User: What surface does this nanobody cover on its target, a bacterial DUF3303 domain-containing protein?
Target: MQFMLTWTLHPETFEEALQYFSQLTPEDDREQLGESVTLVGRWNDLVSRTGVAILESDDVSAVNDFCLKWTNVCDMKITPVMNDEKVRALGKSRS
Starting nanobody: EVQLVESGGGLVQAGGSLRLSCVASGIIVEKHILAWYRQPPGNERDWVATISKVLIFEADSVKGRFTVSRDNAKNTLYLQMNSLEPEDTATYYCWDKTGKIWGQGTLVTVSS

Here is the predicted structure of the unmutated complex.
Amino acid sequence: MQFMLTWTLHPETFEEALQYFSQLTPEDDREQLGESVTLVGRWNDLVSRTGVAILESDDVSAVNDFCLKWTNVCDMKITPVMNDEKVRALGKSRS
Amino acid sequence: EVQLVESGGGLVQAGGSLRLSCVASGIIVEKHILAWYRQPPGNERDWVATISKVLIFEADSVKGRFTVSRDNAKNTLYLQMNSLEPEDTATYYCWDKTGKIWGQGTLVTVSS
């Protein structure tokens, strides 16, 4: 199951959050996400202090627990999403 | 010279508590990303917790039982370990991710 994360970084902690993130590796991402959550992709708009990521997981609690670690530095939204394969399959079943 | 020196390890019974310390010199702990790792006997080194100025992460296996913190005045990182289990038996290492320096480790043995 895929989830779209969107966030806005708080201005007062932005530099500290950026310095923290700048020192992370893909292995750090895997450790912090845990075994049940996979990062599909992540993009940041640093000028607006916003970003978007796609996570894959069958454990919504694990996704939320990860996001809650960040809430002292950003406001986050979690939205369930479907990839093209699932959307196309759903569309075919409706005809 | 950058040094990280862990202490506070020892033998404790299951259900007990320990507090580990990592005293740093040559860095300012508030400005670095610091972590605790542990190496169980005969196994690879596992991540336990990470702390920065504004963020804290803990591994799922220790969540609710272990708390990472720091004392900026003493330039010291702590790991408070509660409700210890035999599976927590390991050598615990302090890691400065920013400076890429390991401490020497402190042994924790949890008996049943």

Model: It covers a mostly helical patch, where the target's Y20, L24, W70 and V73 lie among charged residues such as E16, D28, E31 and K69. Numbering is sequential along each chain, without an antibody scheme. All structures and binding effects here are computed estimates, untested by experiment.

User: Taking the best design so far as the template, would swapping it for the K97L candidate improve our hit?

Model: No, it is a large predicted setback. The binder's K97, in CDR3, rests against target L24 and forms a salt bridge with D28. Leucine cannot pair with that charge, and no reliable pose emerges, suggesting that the starting design depends on the bridge.

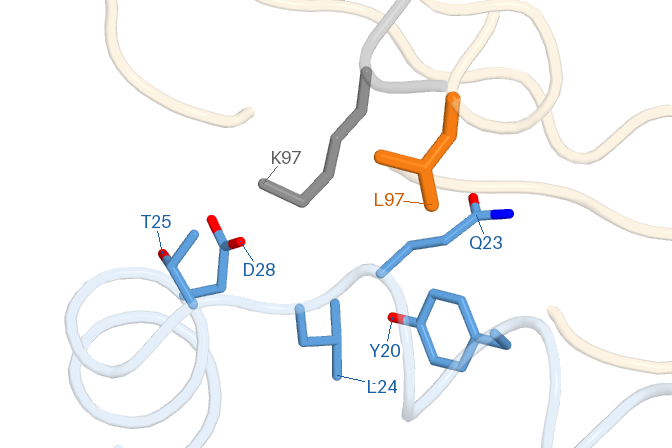
K97L near target L24 and D28, with the old side chain gray, the new one orange and target residues blue. The close-ups each come from a single predicted structure, whose polar contacts are dashed; only those that persist from model to model count as bonds in the text.

User: How does a candidate combining I28N, S52Y, V54K and K97L fare?

Model: It fares better in the prediction and becomes the template. The pose shifts. In CDR2, serine 52 touches only target Y20, whereas tyrosine lies against E16, Q19 and Y20 and hydrogen-bonds to Q23. Binder K54 forms a salt bridge with target E16 as binder K53 loses its own. Binder L97 contacts target L24 and D28, while position 28 in CDR1 makes no lasting contact either way. This comparison alone cannot divide the credit.

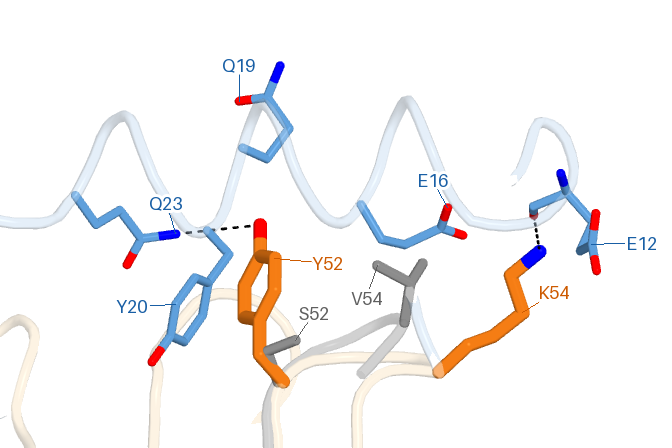
V54K and S52Y near target E12, E16, Q19, Y20 and Q23, with the old binder laid onto the new pose.

User: True or false: reverting with Y52S would cost some binding.

Model: True, the predicted loss is large. Serine cannot span the target helix from E16 to Q23 as the ring does, and the pose becomes uncertain. Tyrosine therefore appears essential to this template.

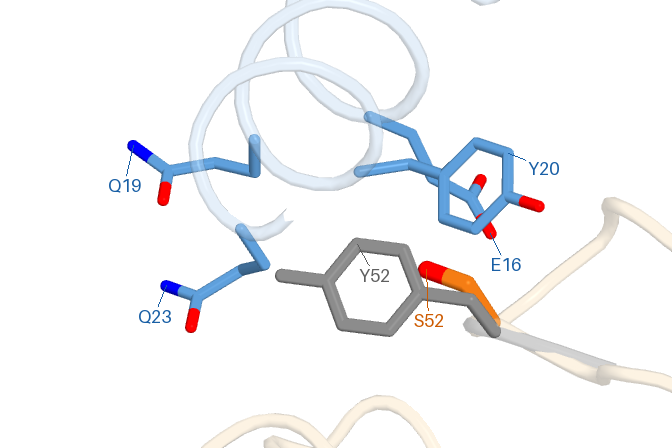
Y52S beside target E16, Q19, Y20 and Q23.

User: Characterise the effect of T50L.

Model: Unfavourable: modelled binding suffers. Threonine at this CDR2 position only grazes target Y20. Leucine packs against it, and binder F57 gains contact with target K69, so the contacts alone do not explain the loss.

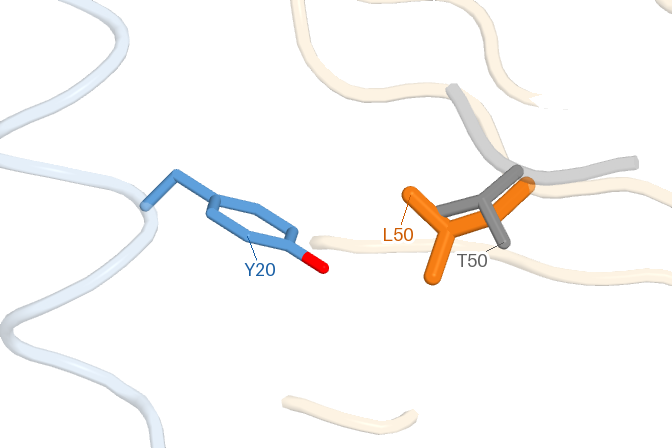
T50L beside target Y20.

User: Does the L55E candidate bind more tightly or more loosely than the template?

Model: Far more loosely, by prediction. The binder's L55, in CDR2, nestles against target T13, E16, A17 and Y20, while glutamate yields no dependable pose. Burying a negative charge beside target E16 is probably costly.

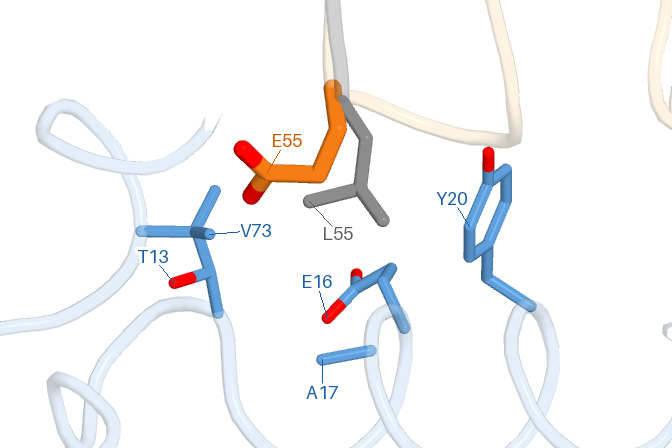
L55E near target T13, E16, A17 and Y20, with the variant laid onto the earlier pose.

User: Would switching to K54H be an improvement?

Model: No, it is predicted to be a lateral change, so the template stays. Lysine has a salt bridge to target E16 and a hydrogen bond to the E12 backbone. Histidine gives these up but hydrogen-bonds to E16 and still packs against it, which suggests the positive charge is dispensable.

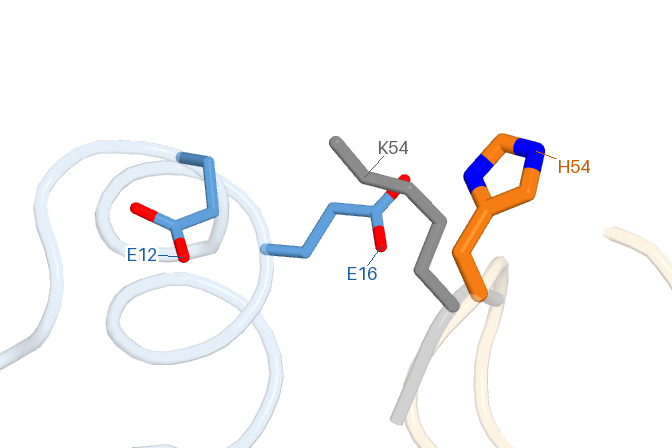
K54H beside target E12 and E16.

User: How does Y52T compare with the template?

Model: It fares much worse in the model, with no trustworthy pose. Threonine keeps a hydroxyl but, like serine, is probably too short to replace the ring's contacts with target E16, Q19 and Y20.

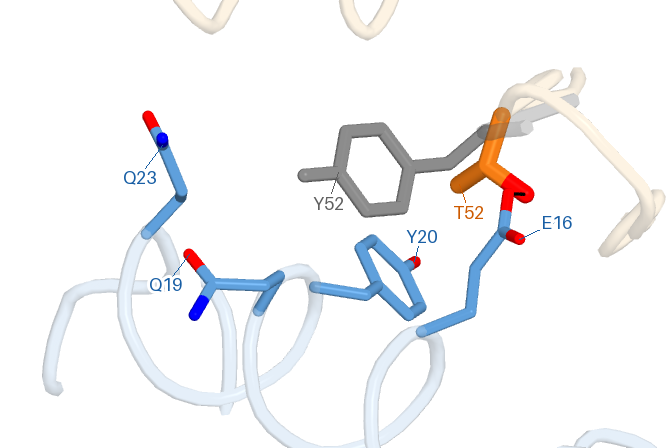
Y52T beside target E16, Q19, Y20 and Q23.

User: True or false: K31P, Y52R, L55F and F57L together would cost binding.

Model: True, much of the predicted binding is lost. The pose shifts, and binder R52 keeps only target Q19 from the tyrosine's partners. In CDR2, F55 and L57 both touch target Y20, W70 and V73, but K54 loses its hold on target E12 and E16. Proline removes a faint CDR1 contact with target Q23. Losing the tyrosine may contribute, though no mutation is isolated.

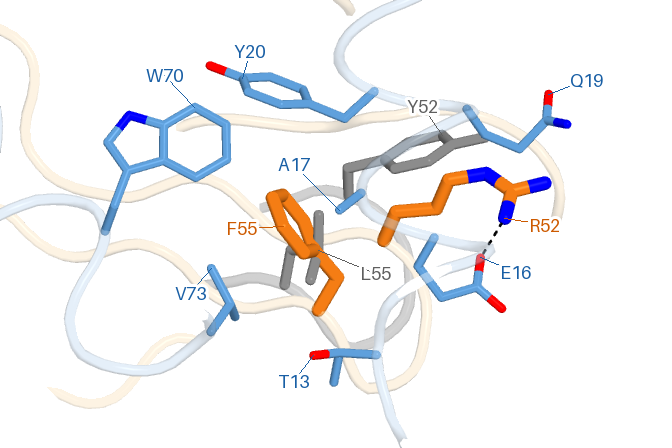
L55F and Y52R among target E16, A17, Q19, Y20, W70 and V73.

User: What is the effect of T50R?

Model: Favourable: computed binding improves, and this becomes the template. Where threonine hardly reaches target Y20, arginine packs against it, hydrogen-bonds to Y20 and Q32, and forms a salt bridge with E31. The binder's framework residues Y37 and W47 also engage target E31, although binder Y52 loses its hydrogen bond to Q23. Since leucine does poorly here, the gain likely comes from a long, positive side chain reaching polar partners.

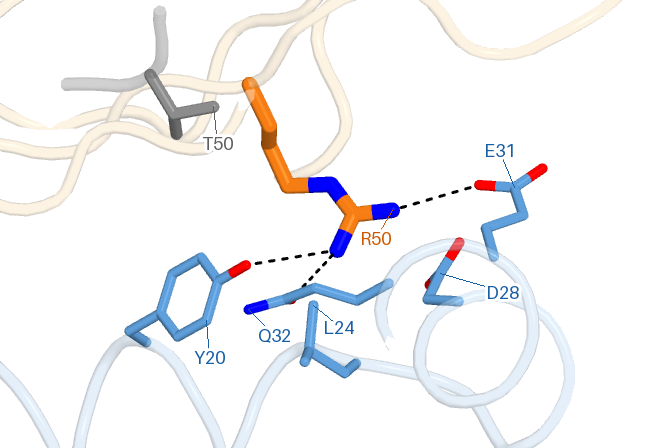
T50R near target Y20, D28, E31 and Q32.

User: Does K100S make binding tighter or looser?

Model: Neither; it is expected to bind about as well, and the template stays. This CDR3 lysine only brushes target Q23, and serine makes no persistent contact, so little seems to be at stake.

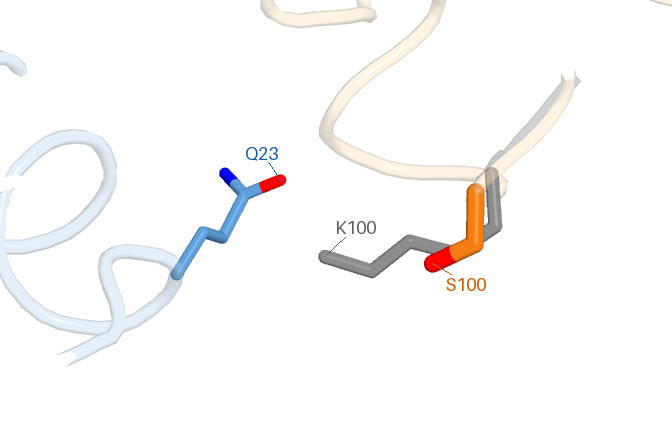
K100S near target Q23.

User: Would restoring the lysine with L97K improve our hit?

Model: No, the model shows a lateral change, so leucine stays. Leucine rests on target Q23 and L24, while lysine keeps L24 and regains the D28 salt bridge. That bridge seems crucial in the starting design but optional here, perhaps because binder R50 and Y52 now anchor the interface.

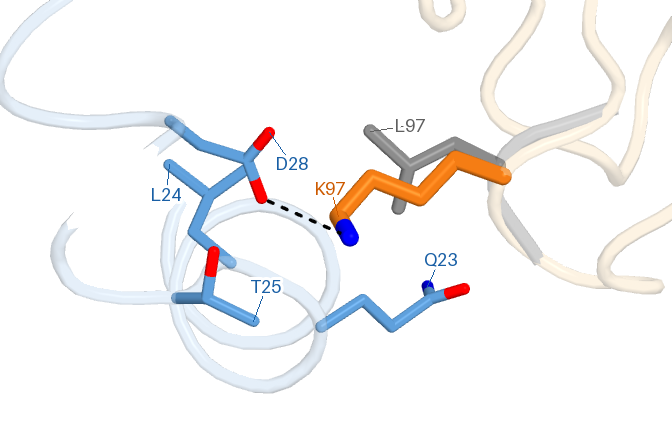
L97K beside target Q23, L24 and D28.

User: How does the K54V candidate fare?

Model: It fares better computationally and becomes the template. In this setting lysine has no salt bridge with target E16. Both side chains pack on E16, with backbone hydrogen bonds to E16 and N72, so the contacts leave the gain unexplained. Valine may simply steady the loop.

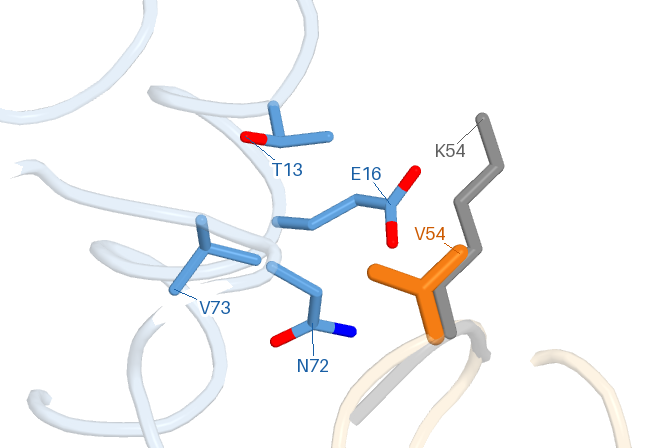
K54V near target E16 and N72.

User: True or false: Y52H would cost binding.

Model: True, predicted binding drops. Histidine keeps contact with target Y20 but loses E16 and Q19, so the smaller ring seems to do only part of the tyrosine's job.

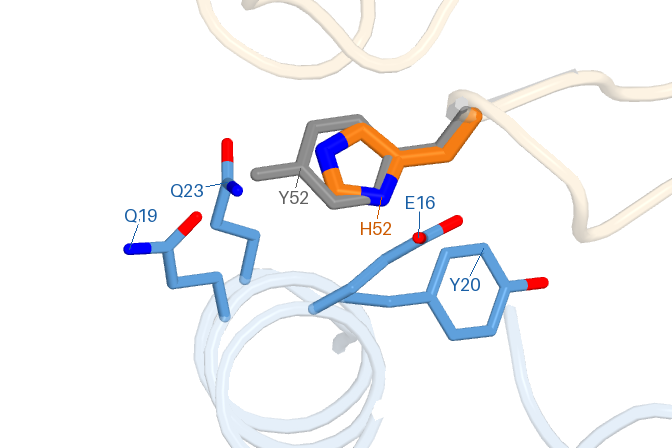
Y52H beside target E16, Q19 and Y20.

User: Characterise the combined effect of Y52F, K53D, I56M and F57R in CDR2.

Model: Strongly unfavourable: modelled binding suffers, and the binder adopts a different pose. Its F52 moves onto target Y20, Q32, K69 and W70, the site that binder F57 occupies in the template. Binder R57 pairs with target D28, D53 leaves target E16 to pair with K69, and M56 loses a marginal K69 contact. The new salt bridges apparently fail to compensate, and the result says little about Y52F alone.

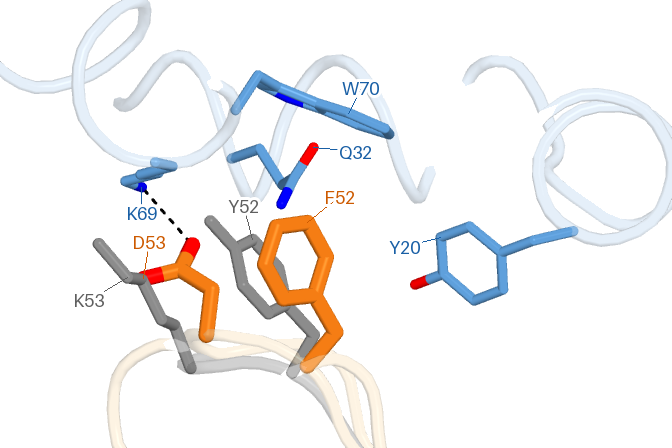
Y52F and K53D near target Y20, Q32, K69 and W70, with the old binder laid onto the new pose.

User: Is binding tighter or looser with K31N, H32E, R50T and Y52S?

Model: Much looser in the prediction, with no credible pose. The two CDR1 positions have no stable target contacts to lose. However, binder R50 bridges to target D28 and E31, and Y52 covers E16, Q19 and Y20. Removing both is the likeliest cause, consistent with their single mutations.

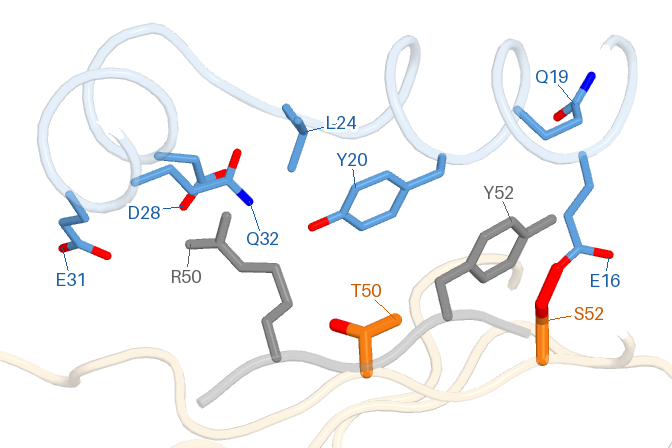
R50T and Y52S near target E16, Q19, Y20, D28, E31 and Q32.

User: Would swapping the template for a candidate with Y52R, V54H, F57Q and L97W be an improvement?

Model: No, it is a major predicted setback, and the pose is unresolved. The binder loses both aromatic rings that flank target Y20, along with valine against E16, while a bulky tryptophan replaces leucine beside Q23 and L24. The lost rings are a plausible cause, but the effects cannot be separated.

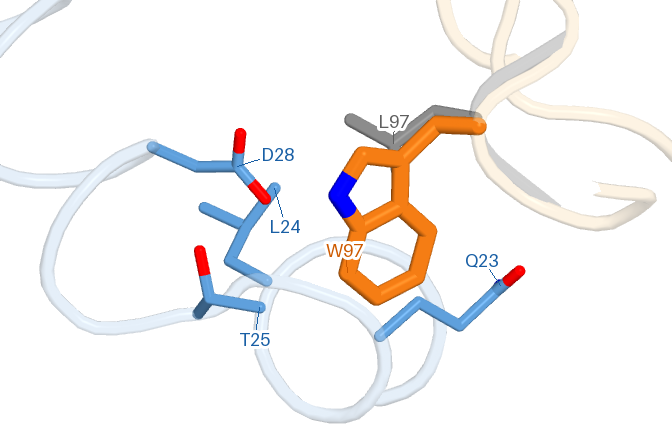
L97W near target Q23, L24 and D28, with the variant laid onto the earlier pose.

User: Which design is best overall?

Model: It is the template carrying I28N, T50R, S52Y and K97L, with the original V54 restored. It is predicted to bind far better than the start, through a confidently modelled interface.
Final nanobody: EVQLVESGGGLVQAGGSLRLSCVASGINVEKHILAWYRQPPGNERDWVARIYKVLIFEADSVKGRFTVSRDNAKNTLYLQMNSLEPEDTATYYCWDLTGKIWGQGTLVTVSS

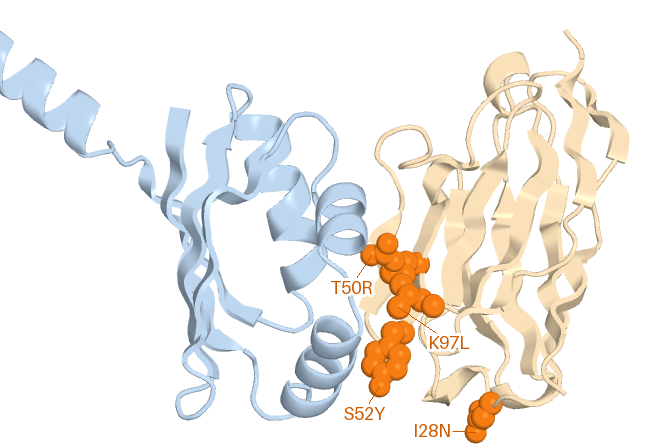
The final complex, with the target pale blue, the binder pale orange and side chains that differ from the start as orange spheres.

User: What does this target want from a binder?

Model: The predictions favor a binder that surrounds target Y20, mainly with CDR2. They favor tyrosine at binder position 52, lying along target E16, Q19 and Y20, and arginine at 50, reaching target D28, E31 and Q32. Binder L55 and F57 provide hydrophobic cover for target Y20 and W70, although F57 is never changed alone. Valine is preferred to lysine at binder position 54. Once the anchors are in place, position 97 accepts leucine or lysine, and 100 tolerates serine.

The changes to avoid are smaller side chains at binder position 52, leucine at 50, a negative charge at 55, and removing the salt bridge at 97 without support elsewhere.